The site on this target, an FeS cluster biogenesis domain-containing protein from Peptoniphilus, mixes hydrophobic and charged chemistry. Leucines and isoleucines lie among acidic side chains and exposed backbone, so a binder must cover nonpolar surface without stranding polar groups. All structures and binding effects described here are computed, and none has been measured.

Target sequence: MRIDSLALKYLHENSIDYIVIKSTMDIQFLGCACGGGTEAKIVPVVEEGRGEFKDSSKFILEVIDNINVYIGKSILNNLDDNSEVSVESKFFKKKLVVKNFKSEVLNKI

Starting antibody Fv: VH: EVQLVESGAEVVKPGASVKMSCKASGYTFTNKPIHWIKQTPGQGLEWIGAINLGNGEASYTQKFKVKATLTSDKSSSTAYMQLSSLTSEDSAVYFCARPRFRGVLYFGYWGQGTSVTVSS VL: DIVMTQSPASLTVSLGQRATISCRASKSLSDGRYEQLHWYQQRPGQPPKLLIYLVDILKSGVPARFNGSGSGTDFTLNIHPVEEEDAATYYCQHMDESSSTFGSGTKLEIK

Modelled complex:
Amino acid sequence: MRIDSLALKYLHENSIDYIVIKSTMDIQFLGCACGGGTEAKIVPVVEEGRGEFKDSSKFILEVIDNINVYIGKSILNNLDDNSEVSVESKFFKKKLVVKNFKSEVLNKI
Amino acid sequence: EVQLVESGAEVVKPGASVKMSCKASGYTFTNKPIHWIKQTPGQGLEWIGAINLGNGEASYTQKFKVKATLTSDKSSSTAYMQLSSLTSEDSAVYFCARPRFRGVLYFGYWGQGTSVTVSS
Amino acid sequence: DIVMTQSPASLTVSLGQRATISCRASKSLSDGRYEQLHWYQQRPGQPPKLLIYLVDILKSGVPARFNGSGSGTDFTLNIHPVEEEDAATYYCQHMDESSSTFGSGTKLEIK
């Protein structure tokens, strides 16, 4: 797992001491007027923090470019060496994201 | 895809030395060490040591500190292990392996193994 | 410094039954956050393959019939139901930043 140069610059400029990578569920409706299903998949969420992160047995710690990166144990299988923390800009806000995350579709409902 | 490819089997005489290689590919290089593991039928898996491909620093278990020498070539992403003063006890399969994360220390990637036979 | 004691050395189990493999550490493996205890499967002529890491987390693609458990010094690998492809040698491992120690191995045979 890596941090790209733009994300690293963002973290330093905003005095961010650590980031937390965990998952959330993304639910999409498969469109059809006659009735479609839904898809749920695990997608990454990046949170940022200052000071000390309160440790949890549900996270591992990776130190990448002197940044403390806390990774949820539940998503370790979804990451590899090519996974990368990046920054996206959308409508006046910058947001940390994970690229090359191996998402899996959980269910169609 | 991450791959570790080891050099071919060696048949060597007692008292000689052997040098084997482990070429890493399929990932953007980071400062992740290459580890070496010895396997014998009677002793199972024994950790020999590790080398950092970034700075060339090596560490060894006490048992192998004199027997083994770990080196690397960063430009080719290749780690090397030399075994010296070979005896029949050095006959084994030697694996290279790499952890996936630095905070969780398991070998996620393994070479295919290099067989060394010490025969008179 | 940590010794990993694995038992039994060999195990024969009927197809569809439960195989239970024990791994005992000479010292607690807890670091206050998690325990660096991992399980590998090795078939003849192949390198070891990671099966379970951090005591109980299945590697991607590993069937759910594999289960890891334990804490402190006592850890267990369970296989239920046992299938023909599970015939292999199994190793537990502890690793920290300076060293790695493997258990002695358990050969599983299916009858």

Numbering is sequential along each chain. Antibody residues are marked VH or VL, and all others belong to the target. Each mutant is built from, and compared with, the incumbent, the best design so far.

## Mutant 1: VH G103T

VH G103, in CDR-H3, hydrogen-bonds through its backbone to E62. With threonine, predicted affinity is about the same, and the starting design remains the incumbent. Threonine keeps that bond, adds another to E62, and meets L61 through packing and a bond to its backbone. The new bonds may only repay the cost of shedding water.

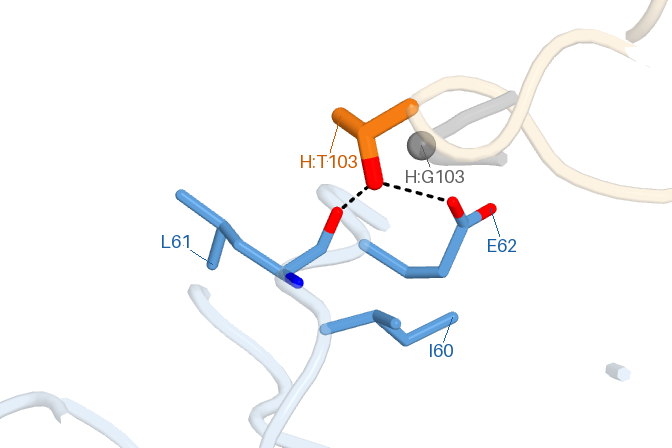
VH G103T beside target I60, L61 and E62, with the old side chain gray, the new one orange and target residues blue. Each close-up shows one of several predicted models, with close polar atoms joined by dashes; a bond that most other predictions lack is treated as absent in the text.

## Mutant 2: VL Y34H + K59A

VL Y34, in CDR-L1, rests against I60 and K73, while VL K59, in CDR-L2, grazes N77. The mutant ranks better and becomes the incumbent. Histidine contacts S57 and K73 and hydrogen-bonds to K73 and the F59 backbone, whereas alanine still only grazes N77. A compact ring that both donates and accepts hydrogen bonds plausibly suits this polar patch, though neither swap is tested alone.

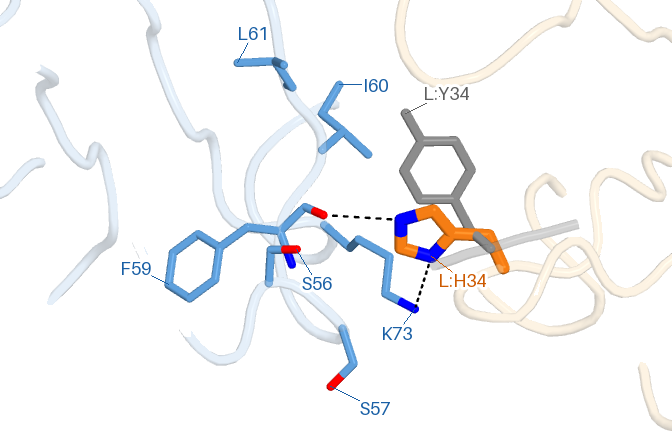
VL Y34H among target S56, S57, F59, I60, L61 and K73.

## Mutant 3: VH R98W + F101Y

In CDR-H3, VH R98 forms a salt bridge with D81, and VH F101 lies against I60, E62 and L76. The pair scores far below the incumbent and is discarded. The complex cannot be modelled reliably, so its contacts are unknown. Losing the charge pair or pushing a hydroxyl into a largely nonpolar patch could each be responsible.

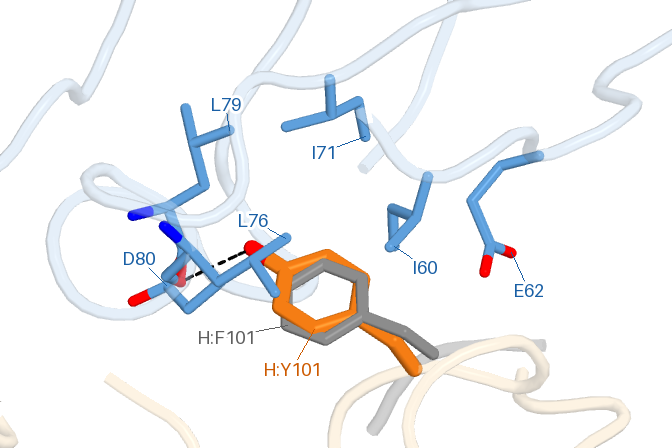
VH F101Y with target I60, E62, I71, L76, L79 and D80.

## Mutant 4: VL Q36Y

VL Q36, in CDR-L1, has no consistent contact with the target. Tyrosine is predicted to strengthen binding and is carried forward. It makes no stable contact either, and VH F101 loses its contact with I60. The interface does not explain the gain, which may come from support for the neighboring loops.

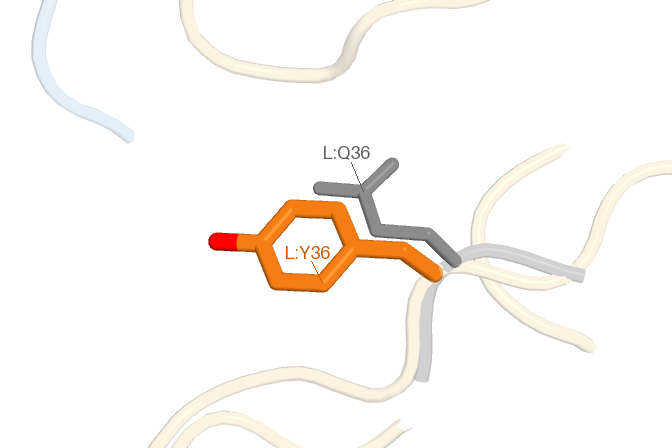
VL Q36Y, with no target residue near enough to be drawn.

## Mutant 5: VH G54Y + R100K

VH G54, in CDR-H2, holds no regular target contact, and VH R100, in CDR-H3, hydrogen-bonds to the L79 backbone. The mutant ranks level with the incumbent, which stays. Tyrosine finds no partner, while lysine bonds to the backbone of both L76 and L79. One cationic donor appears able to stand in for another here.

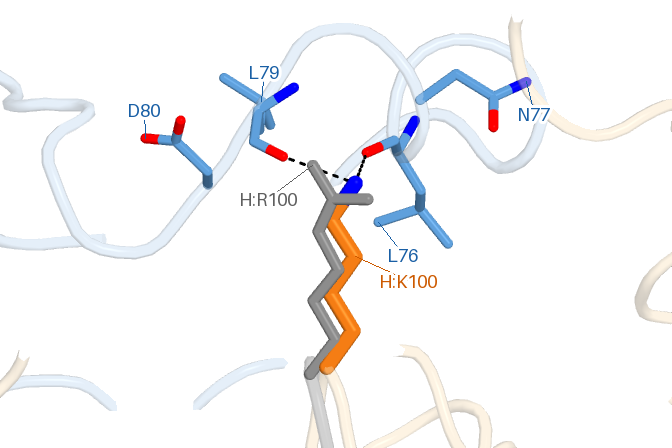
VH R100K near target L76, N77, L79 and D80.

## Mutant 6: VH R100K + F101S

VH R100 again starts from its bond to the L79 backbone, and VH F101 covers E62, L76 and L79. Predicted affinity is far lower, and neither swap is kept. Serine hydrogen-bonds to E62 but loses the leucine contacts, lysine only brushes L76, N77 and L79, and VL L54 picks up I60. Since the lysine is tolerated in mutant 5, loss of the aromatic ring is the likelier cause.

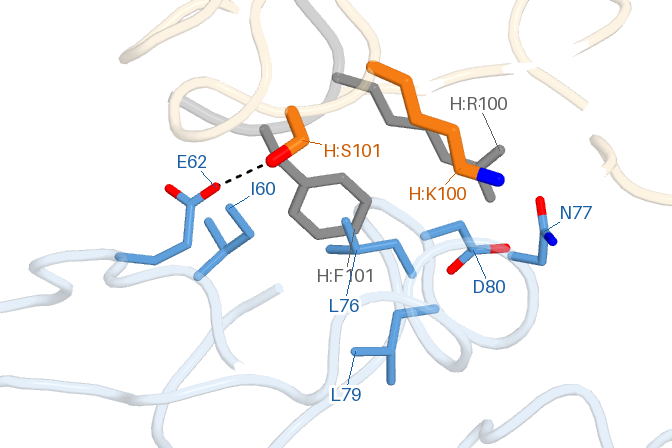
VH R100K + F101S beside target I60, E62, L76, N77, L79 and D80.

## Mutant 7: VH K32Y

VH K32, in CDR-H1, forms a salt bridge with D81 in the starting design but only skims it in the incumbent. Tyrosine ranks worse and is dropped. It lightly touches M1 and D81, while VH R100 and VL R33 gain bonds to the backbone of N77 and F59, respectively. A positive charge near D81 probably helps even without a steady salt bridge.

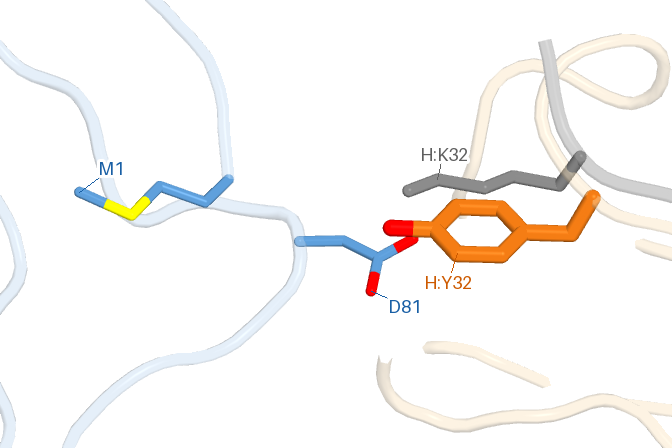
VH K32Y next to target M1 and D81.

## Mutant 8: VH G26T + R100G

VH G26, in CDR-H1, grazes N82, and VH R100 donates its hydrogen bond to the L79 backbone. The mutant scores above the incumbent and replaces it. Threonine makes no lasting contact, and glycine only brushes E62 and D81.

Elsewhere, VH F101 gains I71, and hydrogen bonds form from VL H34 to K73 and from VL Y53 to N77. VH V104 loses L76, VL Y53 its bond to the K73 backbone, and VL S60 its backbone bond to N77. Glycine may let CDR-H3 seat the phenylalanine better, but the two swaps are not separated.

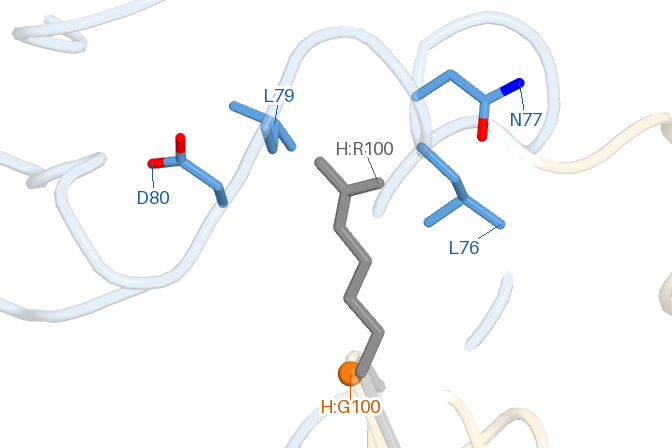
VH R100G alongside target L76, N77, L79 and D80.

## Mutant 9: VL S60Y

VL S60, in CDR-L2, makes only glancing contact with N77. Tyrosine is predicted to weaken binding greatly, so serine stays. The ring lies against N77 and K102, and these added contacts do not account for the loss. Its bulk may disturb the way neighboring residues hold N77.

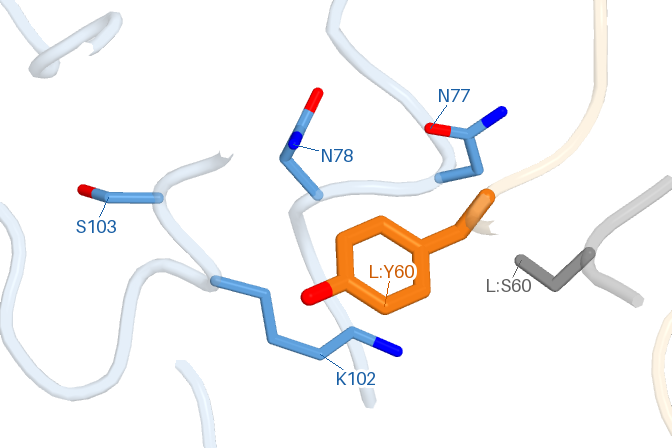
VL S60Y near target N77, N78, K102 and S103.

## Mutant 10: VH G103Y + VL Y53R

VH G103 supplies a backbone bond to E62, while the framework residue VL Y53 leans on L76 and N77 and hydrogen-bonds to N77. This combination ranks far worse and is set aside. No dependable binding geometry emerges. Arginine would replace an aromatic face with a charge near K73, and tyrosine might crowd a position that accepts threonine, so either could be at fault.

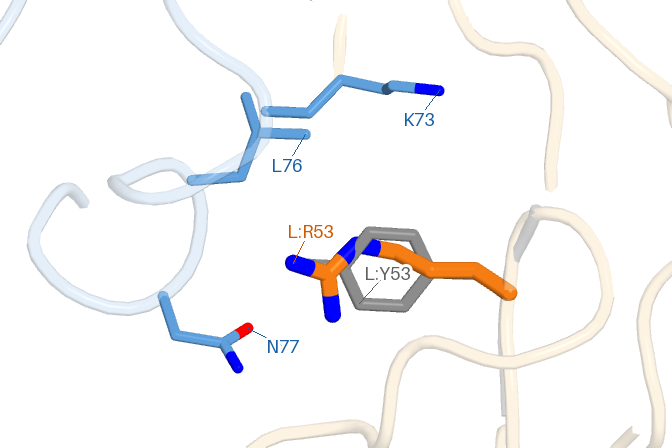
VL Y53R, overlaid on the earlier design's pose, with target K73, L76 and N77.

## Mutant 11: VH Y27L

VH Y27, in CDR-H1, sits against D81. Leucine leaves predicted affinity essentially unchanged, and the incumbent stands. The D81 contact disappears, which suggests that it contributes little.

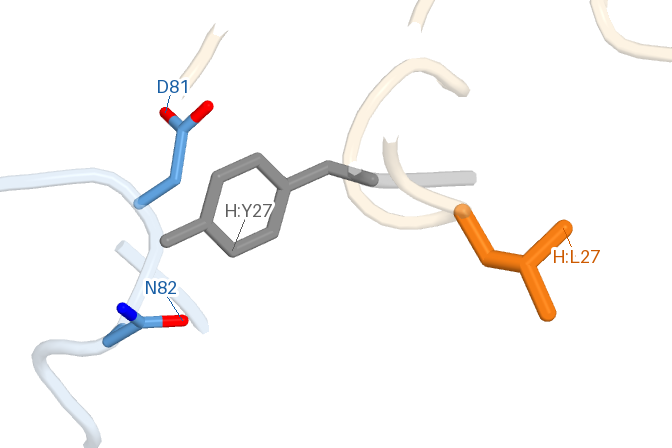
VH Y27L near target D81 and N82.

## Mutant 12: VH F29Y

VH F29, also in CDR-H1, has no persistent target contact. The mutant scores on a par with the incumbent and is not adopted. Tyrosine reaches D81, but an uncharged ring beside this carboxylate again seems to add little.

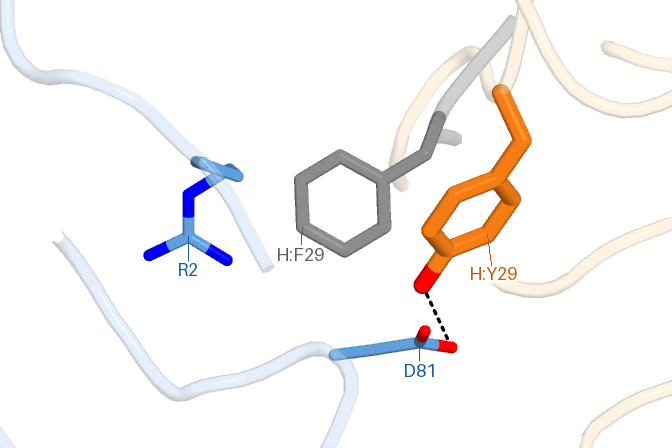
VH F29Y near target R2 and D81.

## Mutant 13: VH R102Y + VL R33E

VH R102, in CDR-H3, bonds through its backbone to E62, and VL R33, in CDR-L1, lies against D55 in a salt bridge. Predicted affinity falls steeply, and both arginines are retained. The pose shifts, with tyrosine against I60, E62 and L76 and glutamate merely brushing S56 and K73.

VH K32 loses its salt bridge to D81, and VL H34 loses S57 and the F59 backbone. New contacts from VH F101 to M1 and from VL Y53 to the K73 and L76 backbone evidently do not compensate. Repulsion between glutamate and D55 is a plausible cause, although the tyrosine may contribute.

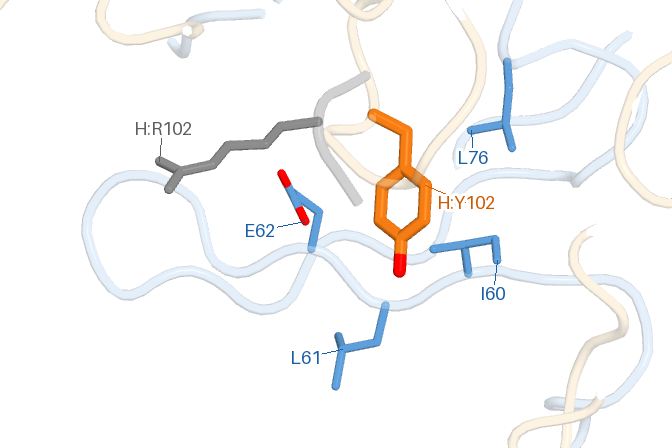
VH R102Y with target I60, L61, E62 and L76, the old binder overlaid on the new pose.

## Mutant 14: VH R98Y + VL H34I

VH R98 pairs with D81, while VL H34 contacts S57, I60 and K73 and hydrogen-bonds to K73 and the F59 backbone. The mutant ranks far worse and is rejected. Tyrosine offers D81 only a neutral hydrogen bond, and isoleucine just skims S57, F59 and K73. VH F101 regains I60 and VL R33 bonds to the F59 backbone, but the missing salt bridge and histidine bonds probably outweigh these gains.

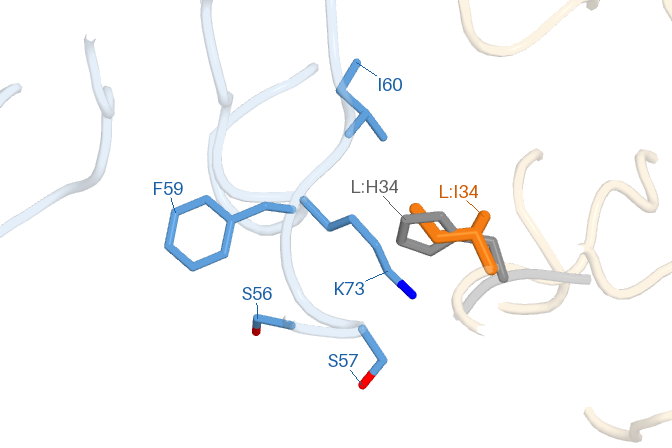
VL H34I among target S56, S57, F59, I60 and K73.

## Mutant 15: VH F29Q + VL A59L

VH F29 lacks a steady target partner, and VL A59 grazes N77. The pair scores below the incumbent and is not kept. Glutamine bonds to the M1 backbone and touches D81, while leucine still only grazes N77. These contacts do not explain the decline. CDR-H1 may need an aromatic residue here for its shape, consistent with the tolerated tyrosine, but the leucine cannot be excluded.

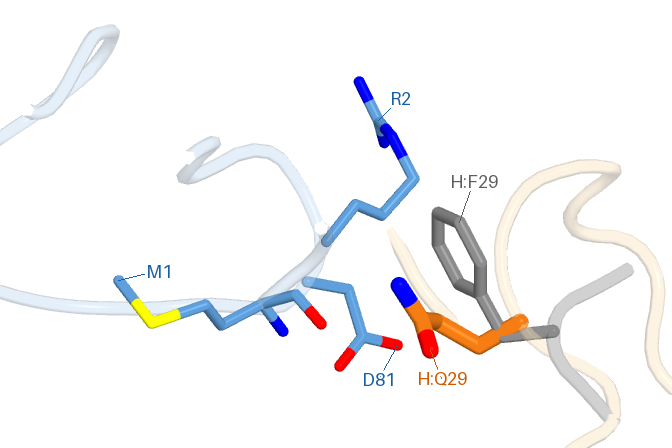
VH F29Q near target M1, R2 and D81.

## The final design and what the site favors

Mutant 8 is the best design overall, carrying VH G26T + R100G and VL Y34H + Q36Y + K59A. It ranks far better than the starting design, and its interface is predicted with confidence.

Final sequence: VH: EVQLVESGAEVVKPGASVKMSCKASTYTFTNKPIHWIKQTPGQGLEWIGAINLGNGEASYTQKFKVKATLTSDKSSSTAYMQLSSLTSEDSAVYFCARPGFRGVLYFGYWGQGTSVTVSS VL: DIVMTQSPASLTVSLGQRATISCRASKSLSDGRHEYLHWYQQRPGQPPKLLIYLVDILASGVPARFNGSGSGTDFTLNIHPVEEEDAATYYCQHMDESSSTFGSGTKLEIK

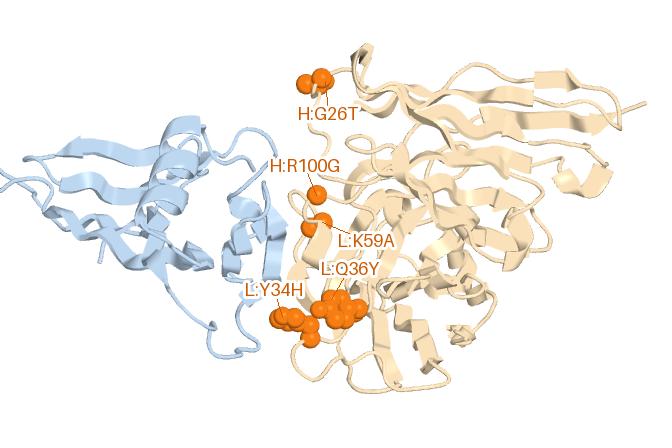
The final complex, with the target pale blue, the binder pale orange and side chains that differ from the start as orange spheres.

The predictions favor a hydrophobic core flanked by positive charges. VH F101 covers I71, L76 and L79, VH V104 meets I60, and the backbone of VH R102 and G103 bonds to E62. VH R98 and K32 pair with D81, and VL R33 with D55. A small polar ring at VL 34 serves K73 and the F59 backbone, while VL Y53 gives L76 an aromatic face and N77 a hydrogen bond. Tyrosine is preferred to glutamine at VL 36 despite making no contact, and VH 100 needs no side chain.

The clearest changes to avoid, each tested alone, are tyrosine in place of the small VL S60 or the charged VH K32. Paired swaps also argue against removing the arginines that face D55 and D81, making VH 101 polar, or replacing VL H34 or Y53, though their individual costs are unresolved. Extra contacts alone, as at VH 29 and 103, bring no predicted gain.